Scientist: The target is the SH3 domain of brain-specific angiogenesis inhibitor 1-associated protein 2-like protein 1, and the binder is an antibody Fv, numbered sequentially along each chain.

Target: GSHMKKQKVKTIFPHTAGSNKTLLSFAQGDVITLLIPEEKDGWLYGEHDVSKARGWFPSSYTKLLEE

Starting Fv: VH: EVQLVESGGGLVQPGGSLRLSCAASGYTFTDYDINWVRQAPGKGLEWVGWIDPDNGDATYAADFKRRFTFSLDTSKSTAYLQMNSLRAEDTAVYYCAKLDNDDGYPSTKLDVWGQGTLVTVSS VL: DIQMTQSPSSLSASVGDRVTITCSASQDIYKFLNWYQQKPGKAPKVLIYFASHLESGVPSRFSGSGSGTDFTLTISSLQPEDFATYYCQQSLDTPWTFGQGTKVEIK

The two are predicted to dock like this:
């Protein structure tokens, strides 16, 4: 079809959710599948490819993966 | 309707103990953390800590860690705050509040609060 | 711990006035900032979350702005029912911390 498949990002810094349970934890170099198309005020929502955990994370800690 | 109702407040002497209850209704109790927040008369809000009713994990603000303990009775959808070695400065209204974390944004907020229960620590 | 400082501690204003309350964090908290309203004898009620988003049922005269360390709550046209104390609260990391409160009195 004419629509892109769900986009993925690669993490370039680690992120620890800590005590905010809506946030996604990851190490540097992980891959996250985006679950919503829009960034919300600098934050993305996605699913970690390995752990399958879902949560919000800073867009600036990631880079978009090319096809 | 989502409701939280505190109880168990009262007058207690310094050094004494008291257990507060927070009865929850109208939602799945194990889905959201229960937070305890207190307010001394005429003063601001102070977070005491929270407990995760799904697994029992608790986090306390440092000032309360040694004297206050959270517990749960999930069969009654109730959280408890056990307060020991009470001091005059513990005099406050104690609130329980539900943490909301599924509103489509990355933040958390205390979206439902009980009416509060007054604890007075006095000789 | 993240310290939250509100200004002013209190203010008096007339119905219809624009009211501005500020909140500063001791470190970058991005947009993890909530505002609560507390009327005398009542529990606090969340007004704004994630710095700028209105909780359902909150009148549109309330707005929030800011990111990083400096945040503002604005009431565009003060109403008699807005007599209350307002608290900011950071939600980035525990312990959750509140500002000391701003009491708004209606002249």
């Amino acid at each position: 079809g004419s629509h892109m498949k769900k986009q993925k990002v690669k993490t370039i810094f680690p992120h620890t959710a800590g005590s905010n349970k809506t946030l996604l934890s990851f190490a540097q170099g992980d891959v996250i599948t985006l679950l919503i198309p829009e960034e919300k005020d600098g934050w993305l929502y996605g699913e970690h490819d390995v752990s399958k955990a879902r949560g919000w994370f800073p867009s600036s800690y990631t880079k978009l993966l090319e096809e | 309707e989502v409701q939280l109702v505190e109880s168990g407040g009262g007058l207690v002497q310094p050094g004494g103990s008291l257990r507060l209850s927070c009865a929850a209704s109208g939602y799945t109790f194990t889905d959201y953390d229960i937070n305890w927040v207190r307010q001394a008369p005429g003063k601001g809000l102070e977070w005491v800590g929270w407990i995760d009713p799904d697994n029992g994990d608790a986090t306390y603000a440092a000032d309360f860690k040694r004297r206050f303990t959270f517990s749960l009775d999930t069969s009654k959808s109730t959280a408890y705050l056990q307060m020991n070695s009470l001091r005059a400065e513990d005099t406050a209204v104690y609130y329980c509040a539900k943490l909301d974390n599924d509103d489509g944004y990355p933040s958390t907020k205390l979206d439902v609060w009980g009416q509060g229960t007054l604890v007075t620590v006095s000789s | 711990d993240i310290q939250m400082t509100q200004s002013p501690s209190s203010l008096s204003a007339s119905v219809g006035d624009r009211v501005t309350i500020t909140c500063s964090a001791s470190q970058d908290i991005y947009k993890f900032l909530n505002w609560y309203q507390q009327k005398p004898g009542k529990a606090p009620k969340v007004l704004i979350y994630f710095a700028s988003h209105l909780e359902s049922g909150v009148p549109s005269r309330f707005s929030g702005s800011g990111s990083g360390t400096d945040f503002t709550l604005t009431i565009s046209s003060l109403q008699p029912e807005d007599f209350a104390t307002y608290y900011c609260q950071q939600s980035l990391d525990t312990p959750w911390t509140f500002g000391q409160g701003t009491k708004v009195e209606i002249k």

Where does the antibody sit?

Colleague: It covers the target's loop from S19 to L23, the loop bearing K40 and D41, and the strand residues W43 and W56. All structures and binding changes here are computed, with none measured.

Scientist: What does VH G104S do?

Colleague: G104, in CDR-H3, only grazes target W56. The mutation is predicted to be tolerated. Serine brushes K40 as well, apparently too lightly to matter, and the starting design remains the incumbent.

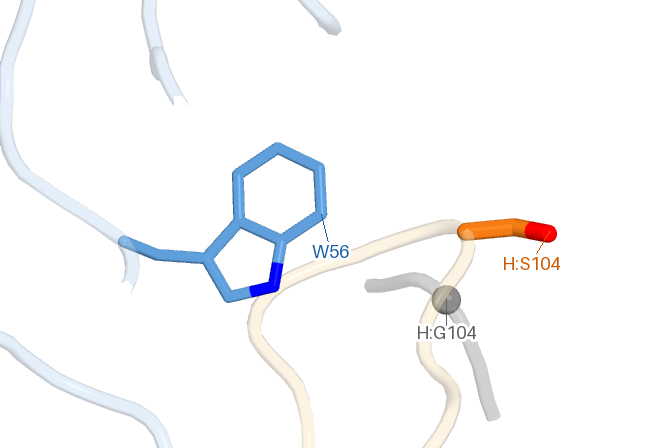
VH G104S near target W56, with the old side chain gray, the new one orange and target residues blue. These views use one predicted model apiece and draw its polar contacts as dashes; the description keeps to bonds found in a majority of the models.

Scientist: And VL F50I?

Colleague: F50, in CDR-L2, rests against target D41 and W43. With isoleucine, the design is predicted to bind far more weakly. No reliable pose emerges, but a branched side chain probably cannot reproduce the fit of the phenyl ring.

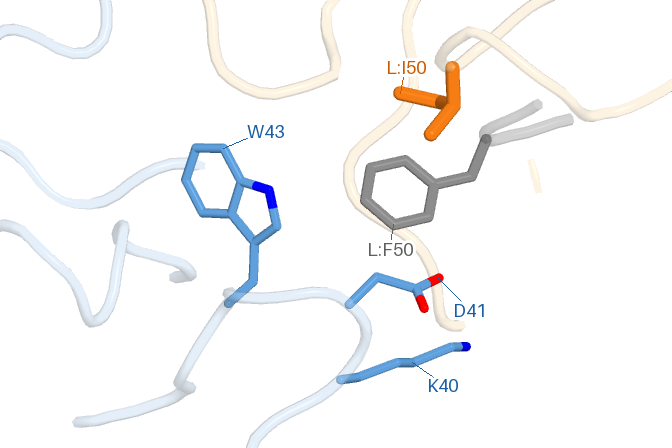
VL F50I with target K40, D41 and W43.

Scientist: What about VL D93E, which keeps the charge?

Colleague: D93, in CDR-L3, hydrogen-bonds to target S19. Predicted binding is essentially unchanged, so aspartate stays. Glutamate only skims S19, suggesting that this hydrogen bond contributes little.

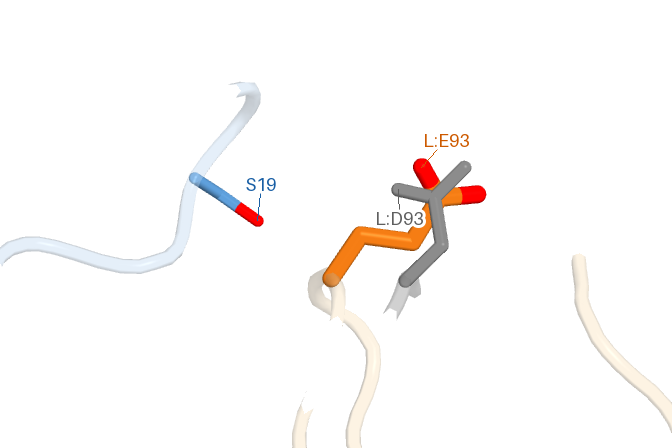
VL D93E beside target S19.

Scientist: How does VL L92W+W96Y fare?

Colleague: Both lie in CDR-L3, where L92 lightly brushes target S19 and N20 and W96 has no consistent contact. The pair outperforms in silico and becomes the incumbent. W92 lies against target L23 and W43, Y96 grazes N20, and VL D93 picks up G18. A broad indole covering hydrophobic surface is a plausible reason, though neither mutation is tested alone.

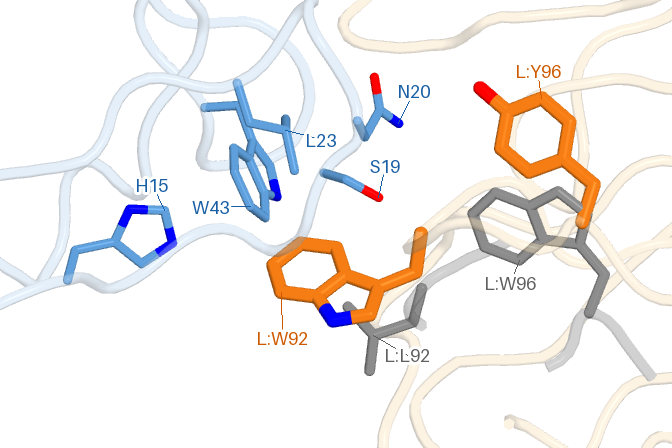
VL L92W+W96Y with target H15, S19, N20, L23 and W43.

Scientist: What happens with VH D52R?

Colleague: D52, in CDR-H2, forms a salt bridge with target K21. Reversing its charge is predicted to be damaging. Arginine touches K21 and hydrogen-bonds to the S19 backbone, but the salt bridge is gone. VH W50 shifts from K21 to S19, and VL S91 loses a backbone hydrogen bond to N20. Placing a positive charge beside the lysine likely unsettles this region.

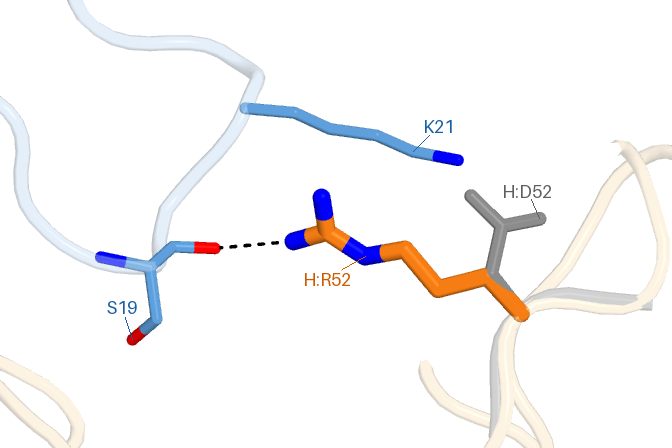
VH D52R with target S19 and K21, the old binder laid onto the new pose.

Scientist: And VH Y105R?

Colleague: Y105, in CDR-H3, leans against target K40. Arginine is predicted to be tolerated, with no clear gain, so tyrosine stays. It forms a salt bridge with D41, which may just offset the lost ring contact.

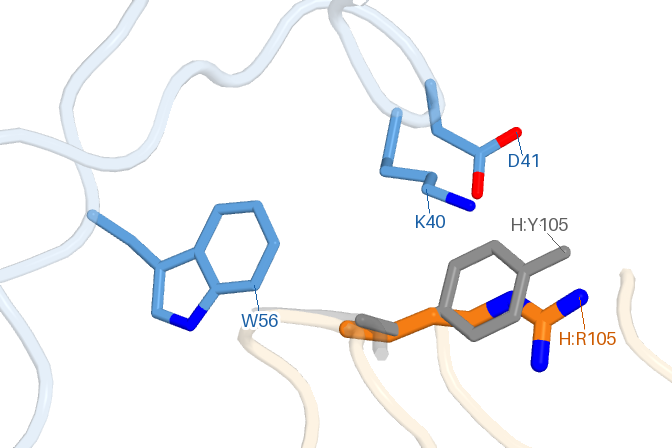
VH Y105R with target K40, D41 and W56.

Scientist: What does VL F32N do?

Colleague: F32, in CDR-L1, sits against target L23 and W43. This design underperforms badly in silico. Its pose is uncertain, but a small polar amide would be poor cover for those hydrophobic side chains.

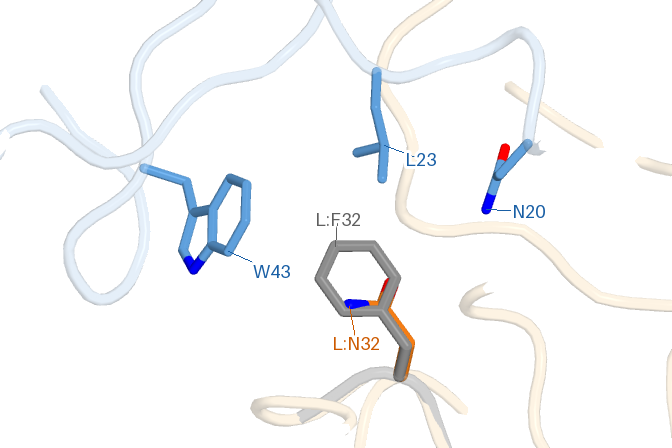
VL F32N with target N20, L23 and W43, the variant laid onto the earlier design's pose.

Scientist: How about VH Y105S?

Colleague: This again replaces the ring beside target K40, and the design is predicted to bind more weakly. Serine only grazes W56, and a new hydrogen bond from the VH G104 backbone to K40 does not compensate. Since arginine is tolerated, the position seems to need reach toward K40 or D41.

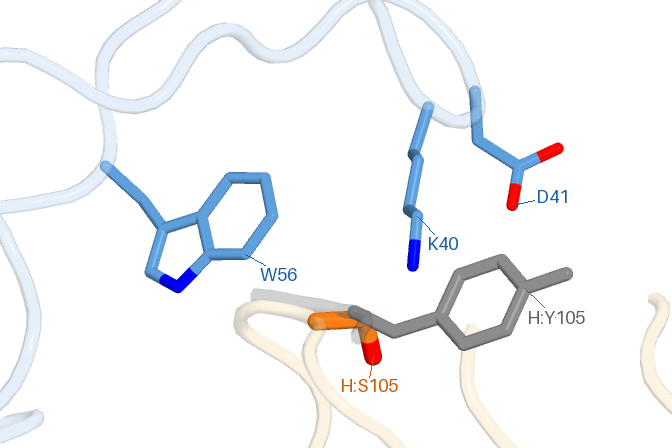
VH Y105S with target K40, D41 and W56.

Scientist: And VH Y105L + VL F50N?

Colleague: In the incumbent, Y105 contacts target K40 and F50 contacts D41. Replacing both is predicted to be severely damaging, and the complex has no dependable pose. Losing F50 could be enough, given the isoleucine result, but the two effects cannot be separated.

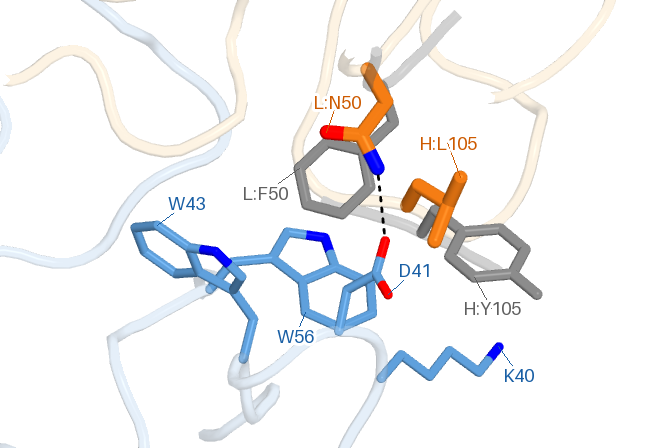
VH Y105L + VL F50N with target K40, D41, W43 and W56.

Scientist: What about VL F50Y+T94S?

Colleague: F50 lies against target D41, while T94, in CDR-L3, hydrogen-bonds to S19 through both backbone and side chain. The pair underperforms in silico. Y50 hydrogen-bonds to D41 and W43, and VL K31 gains a salt bridge with D41. However, VL H53 loses its hydrogen bond to D41, and S94 keeps only the backbone bond to S19. Either mutation could be responsible.

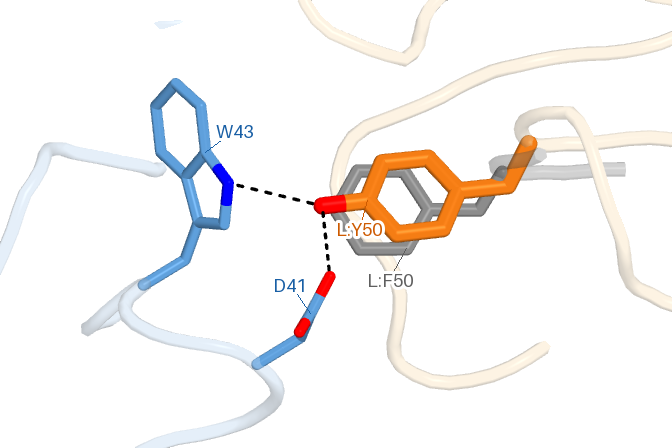
VL F50Y with target D41 and W43.

Scientist: How does VH T108I fare?

Colleague: T108, in CDR-H3, touches target T22. The new design is predicted to bind more tightly and takes over as the incumbent. Isoleucine contacts N20 instead, while VL W92 gains contact with H15 and backbone-to-backbone hydrogen bonds with S19 and N20. The larger nonpolar side chain may help seat the target loop against CDR-L3.

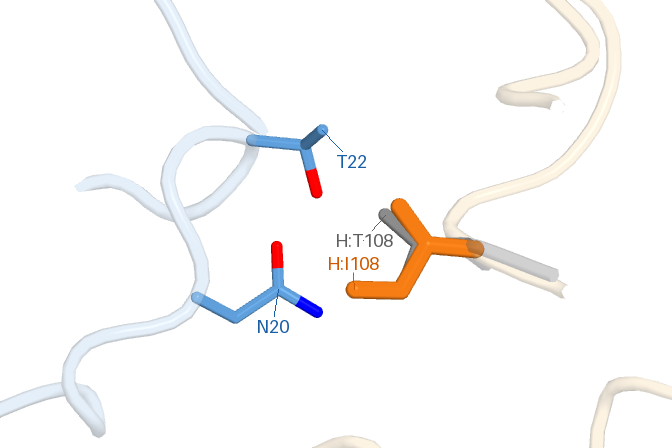
VH T108I with target N20 and T22.

Scientist: And VH P106W + VL Y30H?

Colleague: P106, in CDR-H3, nestles against target W43 and W56. Y30, in CDR-L1, contacts W43 and hydrogen-bonds to Y61. Together the mutations are predicted to be very damaging. No trustworthy pose results, and either could be the cause: tryptophan may crowd a space that suits proline, and histidine may fall short of Y61.

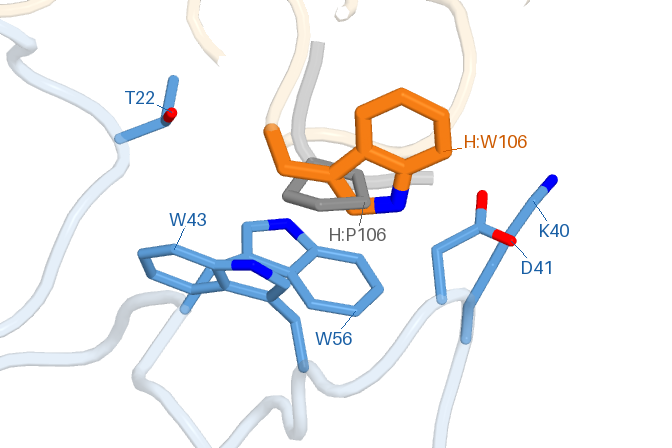
VH P106W with target T22, K40, D41, W43 and W56.

Scientist: What does VH D103E + VL T94Y do?

Colleague: D103, in CDR-H3, has no lasting target contact, and T94 hydrogen-bonds to target S19. The combination is predicted to be advantageous, and both mutations enter the incumbent. Y94 keeps the backbone bond to S19, lies along S19 and N20, and hydrogen-bonds to the K21 backbone. E103 still makes no consistent contact, so tyrosine's reach is the likelier explanation, though it is not isolated.

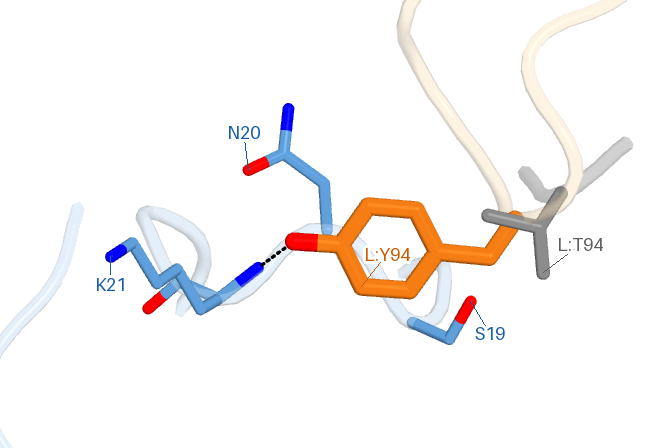
VL T94Y with target S19, N20 and K21.

Scientist: What about VL F32Q+Y94L?

Colleague: F32 covers target L23 and W43, and Y94 runs along S19 to K21. Without those rings, the design is predicted to bind much more weakly. The pose cannot be resolved with confidence. Glutamine may share asparagine's problem at position 32, and leucine lacks a hydroxyl for the K21 backbone, but their separate costs are unknown.

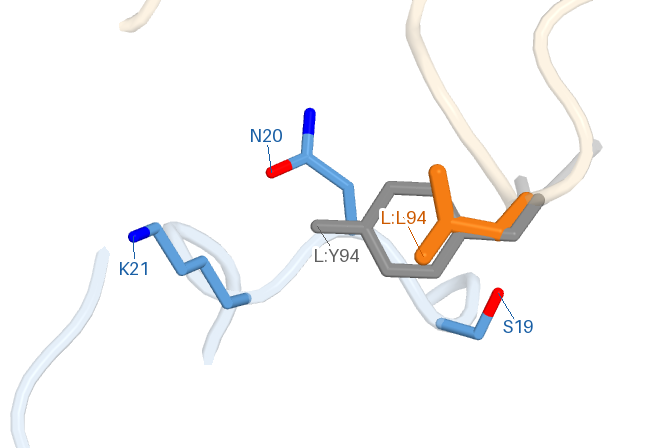
VL Y94L with target S19, N20 and K21, the variant laid onto the earlier design's pose.

Scientist: And VH D33E, which adds one methylene?

Colleague: D33, in CDR-H1, also forms a salt bridge with target K21. Glutamate underperforms by a wide margin in silico. The salt bridge survives, but VL F50 and W92 lose contact with W43, and VL Y30 loses its hydrogen bond to Y61. Accommodating the longer acid may shift the whole antibody.

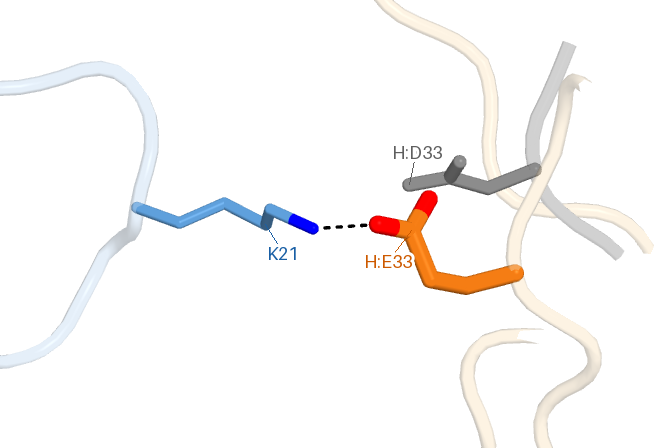
VH D33E beside target K21.

Scientist: What does VL F50Y do by itself?

Colleague: F50 contacts target D41 and W43 in the incumbent, and adding the hydroxyl is predicted to be strongly damaging. Tyrosine again hydrogen-bonds to both, but VL H53 loses its bond to D41, and VL Y30 loses W43 and Y61. New VH contacts with K21, T22 and K40 do not make up for this. The hydroxyl seems to gain its bonds by displacing its neighbors.

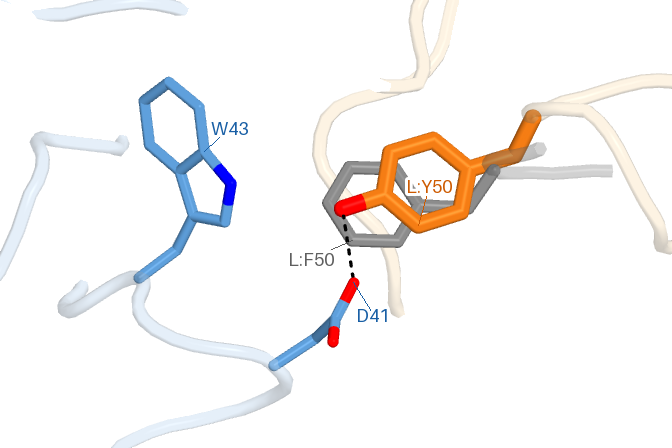
VL F50Y with target D41 and W43.

Scientist: How does VH S107G fare?

Colleague: S107, in CDR-H3, has no persistent contact with the target. Glycine is predicted to be advantageous, making this design the incumbent. It has no persistent contact either, but VH Y105 now touches and hydrogen-bonds to D41, and VH P106 reaches K40, while VL F50 gives up D41. Greater backbone freedom may let the loop settle closer.

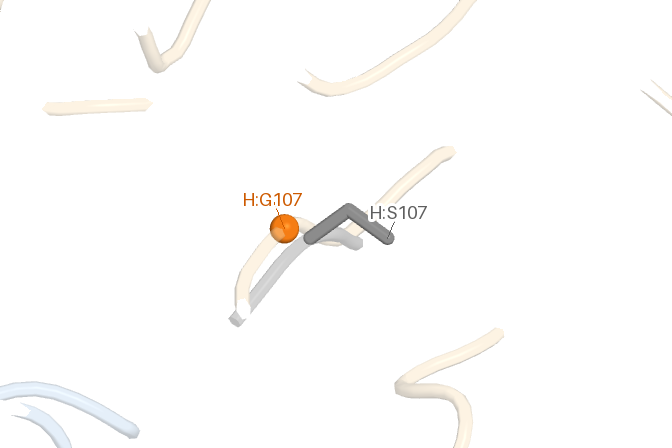
VH S107G, with no target residue close enough to be drawn.

Scientist: Which design is best overall?

Colleague: The one carrying VH D103E+S107G+T108I and VL L92W+T94Y+W96Y. It is predicted to bind far more tightly than the start, with a confidently modelled interface.

Final Fv: VH: EVQLVESGGGLVQPGGSLRLSCAASGYTFTDYDINWVRQAPGKGLEWVGWIDPDNGDATYAADFKRRFTFSLDTSKSTAYLQMNSLRAEDTAVYYCAKLDNDEGYPGIKLDVWGQGTLVTVSS VL: DIQMTQSPSSLSASVGDRVTITCSASQDIYKFLNWYQQKPGKAPKVLIYFASHLESGVPSRFSGSGSGTDFTLTISSLQPEDFATYYCQQSWDYPYTFGQGTKVEIK

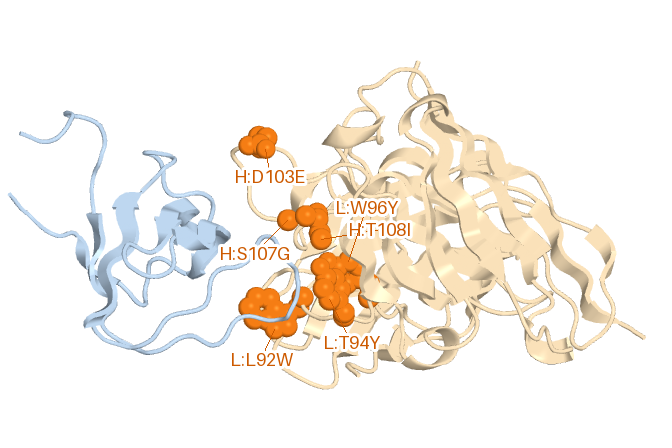
The whole final complex, with the target pale blue, the binder pale orange and side chains that differ from the start as orange spheres.

Scientist: So what does this target want from a binder?

Colleague: The predictions favor aromatic side chains around target W43 and L23: phenylalanines at VL 32 and 50, alongside VL Y30 and W92. Compact VH P106 sits against W43 and W56. For target K21, they favor aspartates at VH 33 and 52, with VH W50 beside them.

Along target S19 to K21, the favored designs combine backbone hydrogen bonds from CDR-L3 with VL Y94 and nonpolar VH I108. Near target K40 and D41, the predictions favor a long side chain at VH 105 and a glycine at VH 107. VH 104 and VL 93 each accept a modest change.

They disfavor a positive charge at VH 52, a longer acid at VH 33, serine at VH 105, polar amides at VL 32, and every tested replacement of VL F50. Even an added hydrogen bond is a poor trade when it comes with lost contacts around W43.